# Editing a nanobody against a DUF1292 protein

Our target was a DUF1292 domain-containing protein from Paenibacillaceae.

Target sequence: MEIVILEAQMSRDADGYVGTVRFEAKGHSQPYELTLHSKSGEDWGYSLLFYGKSGVESEIMAVEERLEEDDELFDKLVGAALESMNPEPS

Starting nanobody, numbered sequentially along the chain: QVQLQESGGGLVQPGSSLRLSCAASGFTFDYIYMHWVRQAPGKGPEWVSIISGDDGTANYATSVKGRFSISRDNPSKTLYLQMNSLRPEDSAVYYCARNASDSGRDYIASFGAAYRGQGTQVTVSS

Predicted structure:
């Protein structure tokens, strides 16, 4: 499964980090939005949703499984968001 | 046998406030991260907010930050979303959701029905 990053954003405030990565999975019907969050920037949680409109459930389940199994891919997505960061006063 | 029940939605005017509730059962509520996700007609789901299981630290989508407040009451196994300064674009079905895993990485595994309730409708209309 080939992942192509479309956009990445990250912001930080006193409550921590919240970011968004929009990407495509080659052969899938819809792009995805990964929302990332962390208090410290070291441990990351995420929410994986369809971007725009709802797509094929079996396809998003496959992406989620890949993100759980592939730490290098997950770290790449986090890294893309961090590189785009829009700092806020803290 | 995870069960989540959302309530508190309604039809309100712009600028109004609403408080959503989510009653949880069938899992260990006290340490699991909880989320709110919303879905407007014809659109994909949108993540709204998360609250941590350990210290109640919360994060919000940029579109709602400063207007919405997530909270939880662990003894009653209830999650809340206080929504202030409501706008027409906040109109959606609101779902509470739990993490797909009880372990250290908190996440929603693809907005699947096994991890969310039936939703409560919020309509903001002038």
């Amino acid at each position: 499964m080939e992942i192509v990053i479309l956009e990445a954003q990250m912001s930080r405030d006193a409550d921590g980090y919240v970011g968004t990565v929009r990407f495509e999975a080659k052969g899938h019907s819809q792009p995805y939005e990964l929302t990332l969050h962390s208090k410290s920037g070291e441990d990351w949680g995420y929410s994986l949703l369809f971007y725009g409109k709802s797509g094929v459930e079996s396809e998003i389940m496959a992406v989620e499984e890949r993100l759980e199994e592939d730490d290098e891919l997950f770290d790449k997505l986090v890294g893309a968001a961090l590189e785009s960061m829009n700092p806020e006063p803290s | 046998q995870v069960q989540l029940q959302e309530s508190g939605g309604g039809l309100v005017q712009p600028g109004s406030s609403l408080r959503l509730s989510c009653a949880a059962s069938g899992f260990t509520f006290d340490y699991i991260y909880m989320h709110w996700v919303r879905q407007a007609p014809g659109k994909g789901p949108e993540w709204v907010s998360i609250i941590s299981g350990d210290d109640g630290t919360a994060n919000y989508a940029t579109s709602v930050k400063g207007r919405f407040s997530i909270s939880r009451d662990n003894p009653s196994k209830t999650l809340y979303l206080q929504m202030n300064s409501l706008r027409p674009e906040d109109s959606a079905v609101y779902y509470c959701a739990r993490n797909a895993s009880d372990s250290g990485r908190d996440y929603i595994a693809s907005f699947g029905a096994a991890y969310r309730g039936q939703g409560t409708q919020v309509t903001v209309s002038s």

Every structure and binding outcome here was predicted by computation rather than measured.

## Step 1: asparagine 59 to aspartate, arginine 105 to asparagine, serine 110 to lysine

We began with the starting nanobody as the reference, the design to beat. Its CDR2 residue Asn59 touched target Val18 and His37. In CDR3, Arg105 formed a salt bridge with target Asp71, and Ser110 met target Ile60.

The three edits underperformed in silico. The complex could not be modelled reliably, so we had no contacts to explain why.

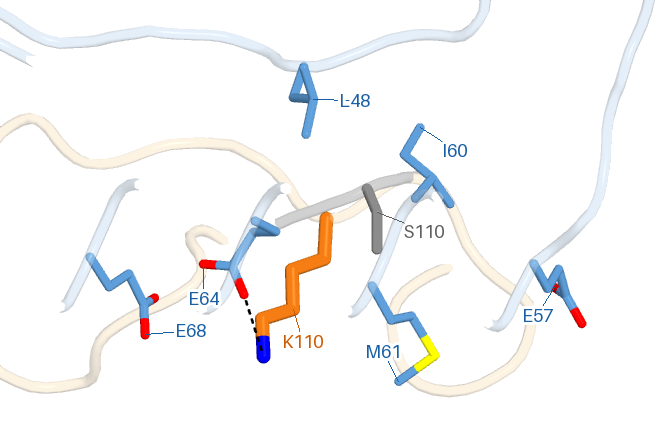
Serine 110 to lysine near target Ile60 and Glu64, with the old side chain gray, the new one orange and target residues blue. The close-ups each come from a single predicted structure, whose polar contacts are dashed; the text counts only contacts that most of the models share.

## Step 2: alanine 113 to proline

Late in CDR3, Ala113 had no lasting contact with the target. Proline there performed on a par with the reference. Its ring reached target Glu57, but binder Asn59 lost target Val18, so gains and losses may have cancelled.

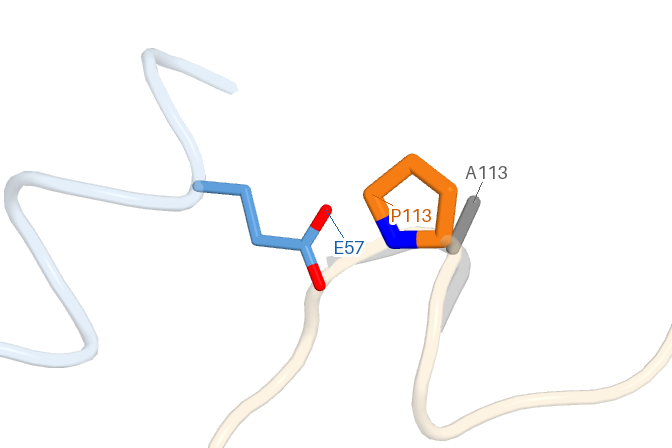
Alanine 113 to proline beside target Glu57, with the old binder overlaid on the new pose.

## Step 3: tyrosine 107 to serine, alanine 109 to phenylalanine, serine 110 to threonine

Staying in CDR3, Tyr107 lay against target Tyr46 and hydrogen-bonded to Glu68, while Ala109 and Ser110 touched the target's helical Glu64 and Ile60, respectively.

The result was a computed tie. Phe109 made a backbone hydrogen bond with target Leu48, and Thr110 covered more of the helix. Ser107 touched only target Gly45, perhaps offsetting those gains.

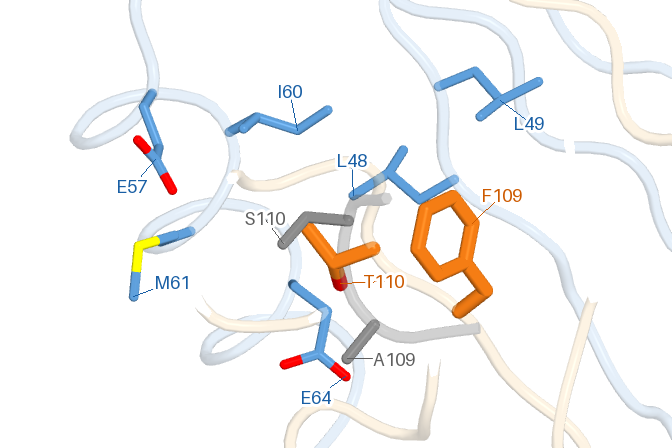
Serine 110 to threonine and alanine 109 to phenylalanine near target Leu48, Leu49 and Ile60.

## Step 4: serine 110 to phenylalanine

Here a large ring replaced the small CDR3 serine that rested on target Ile60. Predicted binding hardly moved. Phe110 only grazed target Leu48, suggesting that the added bulk found no pocket to fill.

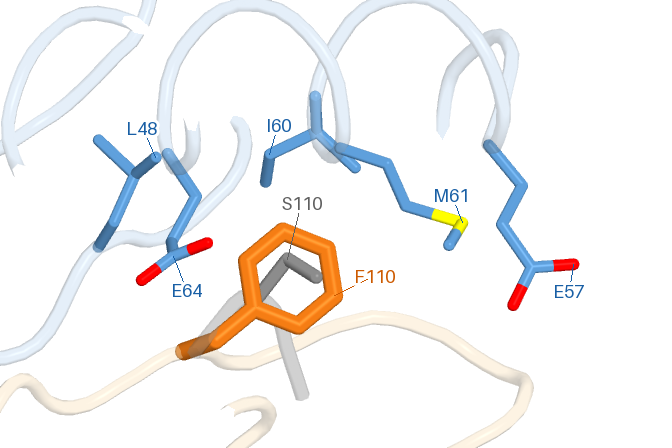
Serine 110 to phenylalanine near target Leu48, Ile60 and Glu64.

## Step 5: asparagine 59 to arginine

Back in CDR2, Asn59 lay on the target's strand residues Val18 and His37. Arginine drew level with the reference. It kept target His37 and hydrogen-bonded to the backbone of Asp15 but left Val18, apparently an even trade.

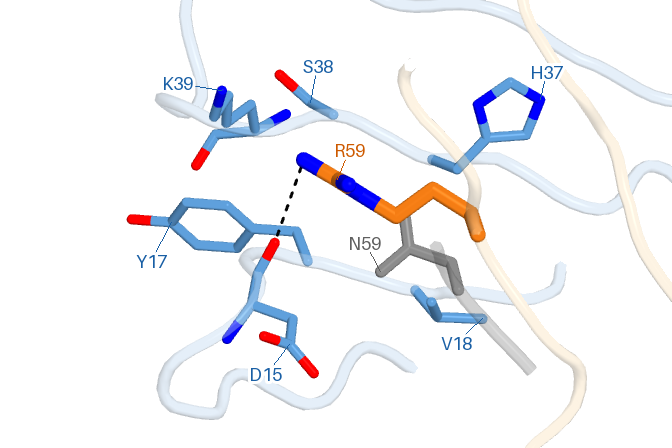
Asparagine 59 to arginine near target Asp15, Val18 and His37.

## Step 6: serine 52 to tryptophan, serine 101 to glycine, aspartate 106 to leucine

Neither Ser52 in CDR2 nor Ser101 in CDR3 had a regular partner, whereas Asp106 hydrogen-bonded to the target backbone at Gly45 and Tyr46.

Together these edits made little difference in silico. Trp52 settled on target His37, Ser38 and Lys39, but Leu106 gave up the backbone bonds. New packing may have compensated for lost polar contacts.

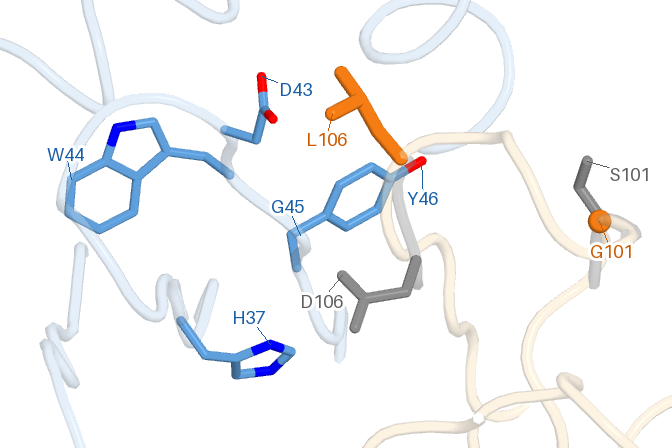
Aspartate 106 to leucine and serine 101 to glycine, with target Trp44, Gly45 and Tyr46.

## Step 7: histidine 35 to asparagine, aspartate 106 to arginine, tyrosine 107 to tryptophan

His35 in CDR1 just brushed target His37. In CDR3, Asp106 held the target backbone, and Tyr107 engaged target Tyr46 and Glu68.

This design roughly matched the reference. Asn35 hydrogen-bonded to target Ser47, and Arg106 formed a salt bridge with target Asp71. Trp107, however, scarcely reached target Tyr46, which may have evened things out.

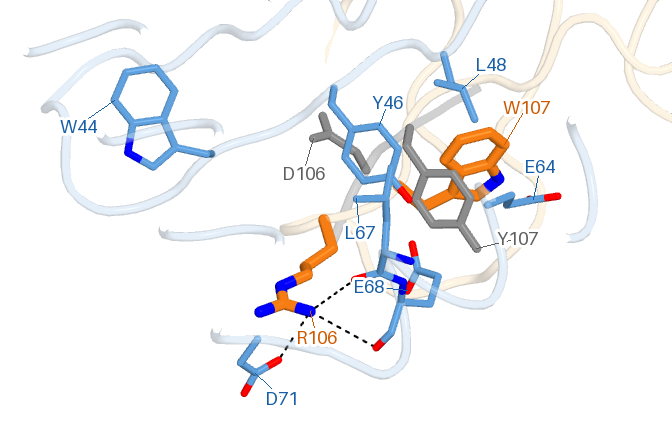
Aspartate 106 to arginine and tyrosine 107 to tryptophan near target Tyr46, Glu68 and Asp71, with the old binder overlaid.

## Step 8: tyrosine 107 to leucine

What did Tyr107 contribute through its ring on target Tyr46 and its hydrogen bond to Glu68? With leucine in its place, the prediction was about the same. Leu107 nestled against target Tyr46, Glu68 and Phe74, so nonpolar packing seemed an adequate substitute.

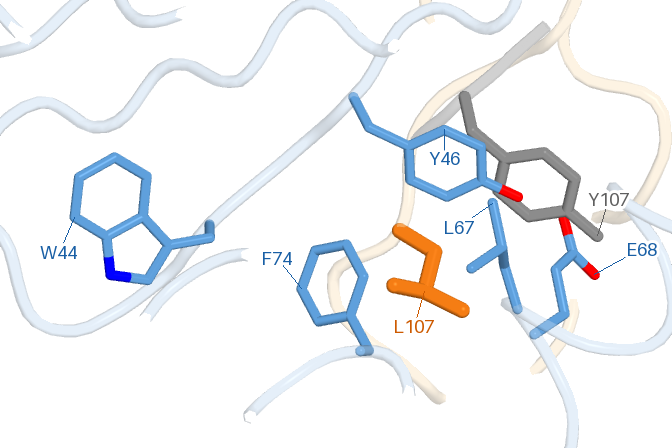
Tyrosine 107 to leucine near target Tyr46, Glu68 and Phe74, with the old binder overlaid.

## Step 9: asparagine 59 to tyrosine

The reference was still the starting nanobody, with Asn59 on target Val18 and His37. Tyrosine there outperformed it in silico, and this design became the reference.

Tyr59 kept both partners, added target Ser38 and hydrogen-bonded to the backbone of Lys39. The likely advantage was a broad ring that could cover the strand surface while carrying a hydroxyl out to the neighbouring loop.

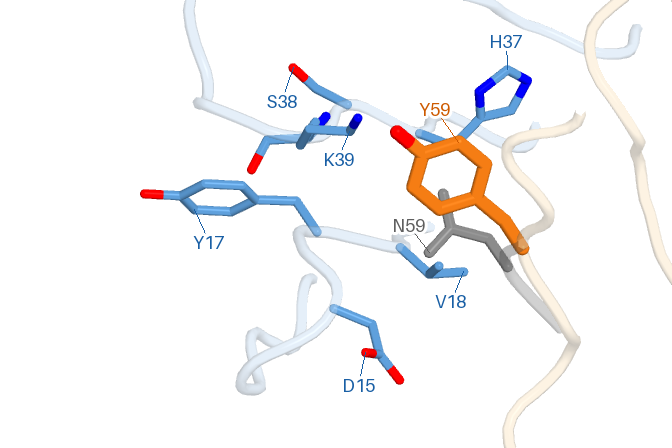
Asparagine 59 to tyrosine among target Val18, His37, Ser38 and Lys39.

## Step 10: aspartate 102 to proline

Asp102 in CDR3 made no consistent target contact. Replacing it left predicted binding essentially unchanged. Proline found no partner either, so removing a charge and restricting the backbone apparently mattered little in this setting.

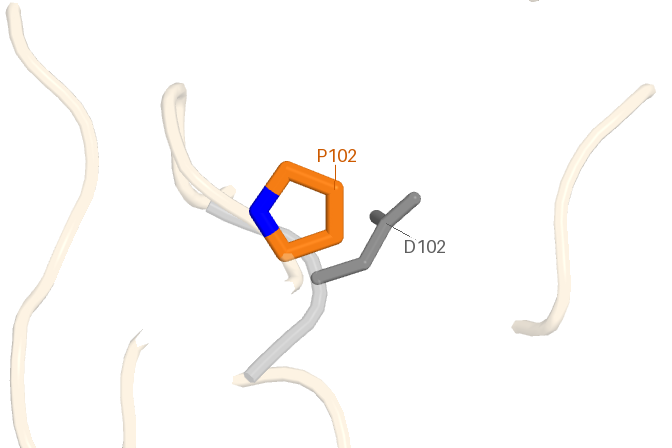
Aspartate 102 to proline, with no target residue near enough to draw.

## Step 11: histidine 35 to glutamine, alanine 109 to asparagine, serine 110 to histidine

In the current reference, His35 hydrogen-bonded to target Ser47. Ala109 touched that serine and paired with the backbone of target Leu48, while Ser110 leaned on target Glu64.

All three edits were carried forward, having together outperformed the reference in silico. Gln35 retained the bond to target Ser47, Asn109 made only light contact, and His110 took over the backbone pairing while touching target Ile60. CDR3 may have sat more favorably, but the contacts gave no clear explanation.

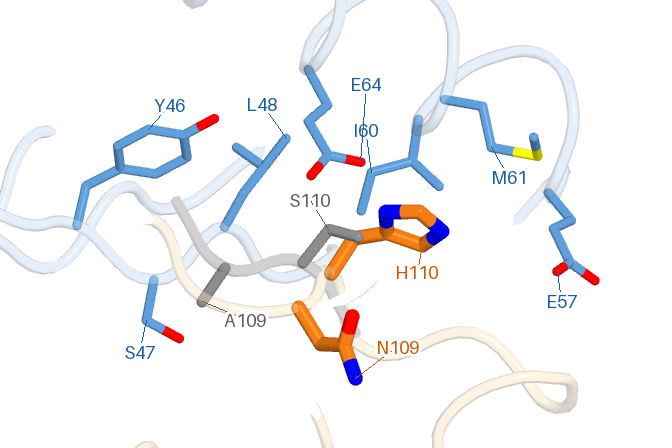
Serine 110 to histidine and alanine 109 to asparagine near target Ser47, Leu48 and Ile60.

## Step 12: glutamine 35 to histidine, tyrosine 59 to asparagine, alanine 100 to arginine

Two of these edits restored starting residues. Gln35 had bonded to target Ser47, Tyr59 had covered the patch around target His37, and Ala100 in CDR3 had skimmed target Glu64.

The design underperformed in silico by a wide margin. His35 kept its bond and Arg100 gained a salt bridge to target Glu64, but Asn59 no longer reached target Ser38 or Lys39. Given step 9, losing the tyrosine probably contributed.

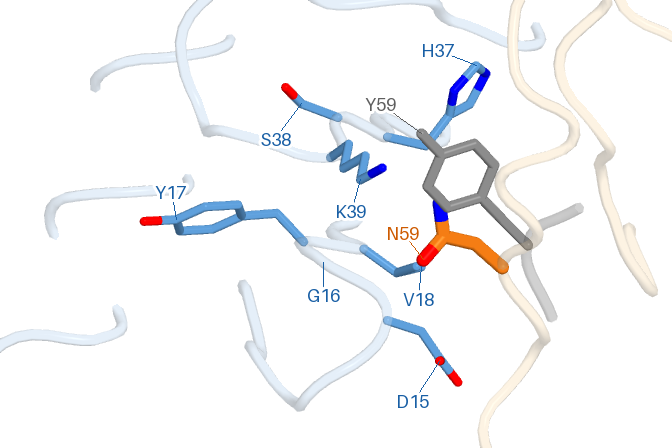
Tyrosine 59 to asparagine near target Val18, His37, Ser38 and Lys39.

## Step 13: tyrosine 59 to alanine, serine 101 to aspartate, serine 103 to threonine

Tyr59 stretched from target Val18 to Lys39, while CDR3's Ser101 and Ser103 lightly touched target Glu64 and Glu68, respectively.

In silico, this combination underperformed the reference. Ala59 kept only target His37, Thr103 remained peripheral, and Asp101 put a negative charge near both target glutamates. Lost packing and charge repulsion were each plausible causes.

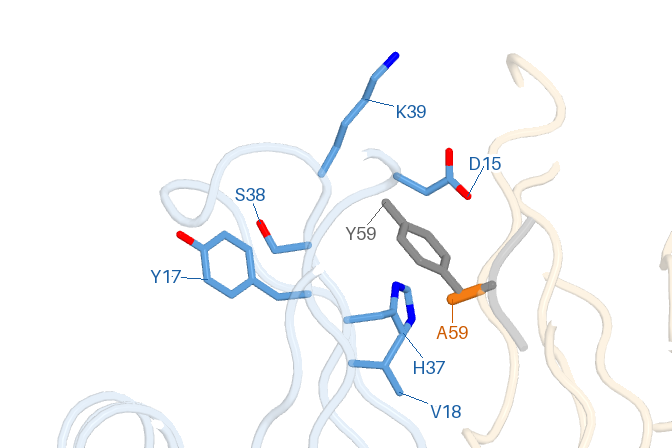
Tyrosine 59 to alanine near target Val18, His37 and Lys39.

## Step 14: aspartate 102 to proline, histidine 110 to threonine, glycine 112 to threonine

These edits all fell in CDR3. Asp102 lacked a stable partner, His110 held target Leu48 and Ile60, and Gly112 grazed target Phe50.

The trio outperformed the reference in silico and was kept. Pro102 now met target Met61, Thr110 fitted against target Leu48, Ile60 and Glu64, and Thr112 reached target Glu57. Broader coverage of the helix probably helped, although no single edit could take the credit.

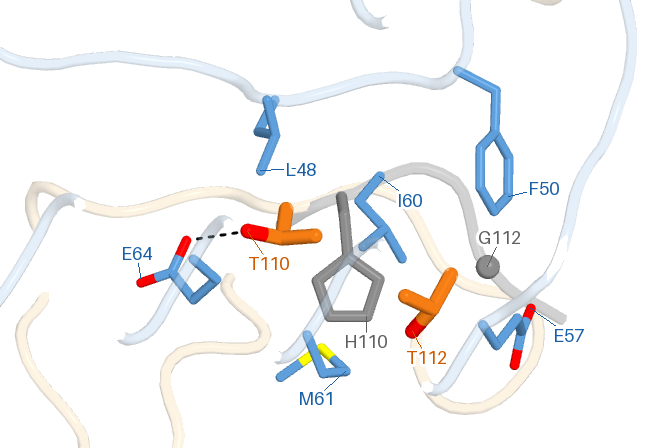
Histidine 110 to threonine and glycine 112 to threonine near target Leu48, Glu57, Ile60 and Glu64.

## Step 15: tyrosine 59 to isoleucine, serine 103 to arginine, threonine 110 to isoleucine

In the new reference, Tyr59 held its patch around target His37, Ser103 hydrogen-bonded to target Glu68, and Thr110 lay between target Leu48 and the helix.

This time the design underperformed heavily in silico. Arg103 formed a salt bridge with target Glu69 and Ile110 stayed on the helix, but Ile59 touched only target His37. Hydrophobicity alone seemed unable to replace tyrosine's reach, though the other edits may have shared the blame.

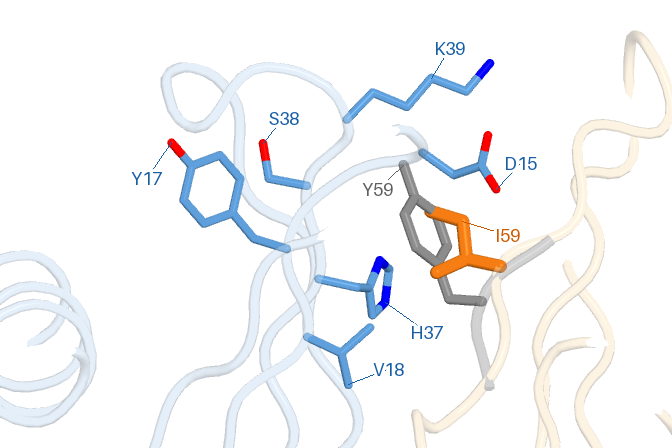
Tyrosine 59 to isoleucine near target Val18, His37 and Ser38.

## Step 16: proline 102, tyrosine 107 and threonine 110 to serine

Pro102 rested on target Met61, Tyr107 paired with the backbone of target Tyr46, and Thr110 contacted target Leu48, Ile60 and Glu64.

The serines kept pace with the reference without replacing it. Ser102 lost contact, but Ser107 and Ser110 hydrogen-bonded to target Glu68 and Glu64, respectively. Small hydroxyl side chains apparently suited this acidic helix well enough to compensate.

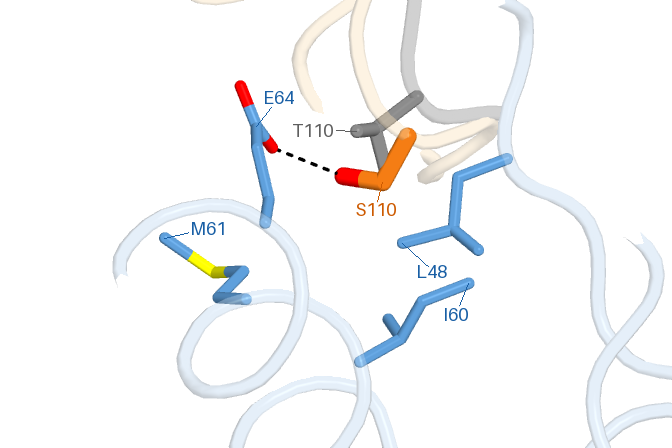
Threonine 110 to serine near target Leu48, Ile60 and Glu64.

## Step 17: isoleucine 50 to glutamine

Ile50 in CDR2 pressed its nonpolar side chain against target His37. Glutamine underperformed it in silico, despite keeping that contact and adding hydrogen bonds to target His37 and Ser47.

Binder Tyr33 meanwhile lost its contact with target His37. Perhaps the new bonds did not repay that disturbance and the cost of stripping water from an amide.

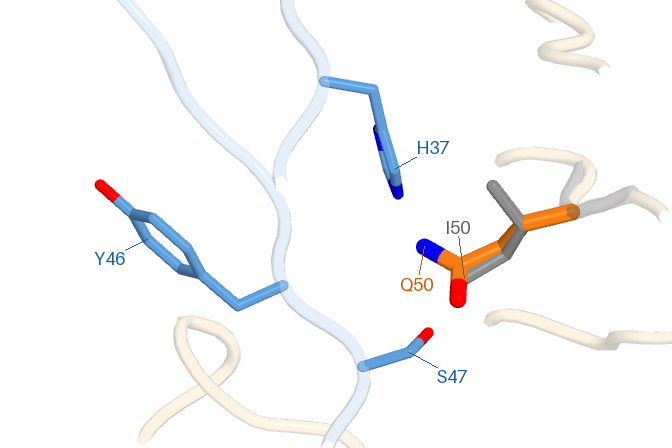
Isoleucine 50 to glutamine near target His37, Tyr46 and Ser47.

## Step 18: isoleucine 50 to lysine, proline 102 to arginine, phenylalanine 111 to tyrosine

Ile50 touched target His37, Pro102 touched target Met61, and Phe111 in CDR3 paired with the backbone of target Leu48.

We saw no appreciable change in predicted binding. Lys50 hydrogen-bonded to target His37, Ser47 and the Tyr46 backbone. Arg102 brushed target Glu64, and Tyr111 kept its pairing while adding target Leu49. Either lysine fitted better than glutamine had, or its companions masked a cost.

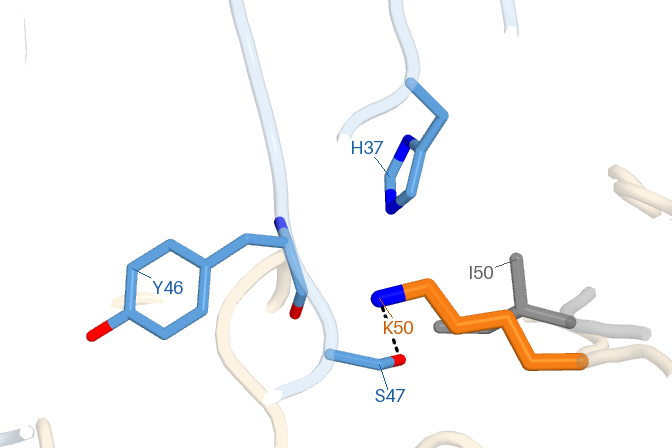
Isoleucine 50 to lysine near target His37, Tyr46 and Ser47.

## Step 19: tyrosine 107 to serine, isoleucine 108 to leucine, phenylalanine 111 to tryptophan

Tyr107 and Phe111 paired with the target backbone at Tyr46 and Leu48. Between them, Ile108 lay against target Tyr46, Glu64 and Glu68.

The edited loop underperformed in silico. Leu108 retained only target Glu64, and Trp111 traded its backbone pairing for contact with target Phe50. Ser107 still bonded to target Tyr46 and had appeared in neutral steps before, making the other two edits likelier causes.

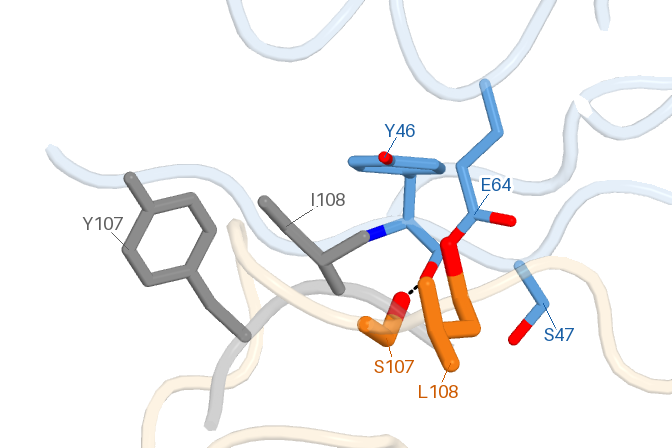
Isoleucine 108 to leucine and tyrosine 107 to serine near target Tyr46, Ser47 and Glu64, with the old binder overlaid.

## The edits carried forward

The best design came from step 14. It carried Gln35, Tyr59, Pro102, Asn109, Thr110 and Thr112, and far outperformed the start in silico, although its interface was predicted with only moderate confidence.

Final sequence: QVQLQESGGGLVQPGSSLRLSCAASGFTFDYIYMQWVRQAPGKGPEWVSIISGDDGTAYYATSVKGRFSISRDNPSKTLYLQMNSLRPEDSAVYYCARNASPSGRDYINTFTAAYRGQGTQVTVSS

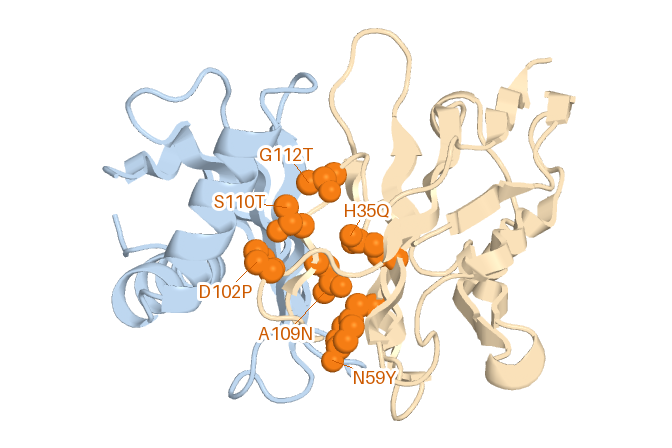
The whole final complex, with the target pale blue, the binder pale orange and side chains that differ from the start as orange spheres.

So what did this target want? Most clearly, the predictions favored tyrosine at binder position 59, covering target Val18, His37 and Ser38 and bonding to the Lys39 backbone. Nearby, they preferred isoleucine to glutamine at position 50. Binder Gln35 bonded to target Ser47, and the unedited framework residues Val37, Pro45 and Trp47 packed around target Leu49.

In CDR3, the favored design paired its backbone at positions 107, 109 and 111 with target Tyr46 and Leu48. It met the acidic helix with Ile108 and compact, uncharged residues at 102, 110 and 112, though those three arrived together. Position 107 tolerated varied side chains.

The predictions argued against removing Tyr59, a loss that new salt bridges did not rescue. More tentatively, they disfavored acidic residues beside target Glu64 and Glu68, and edits that loosened the binder's packing at 108 or its backbone pairing at 111.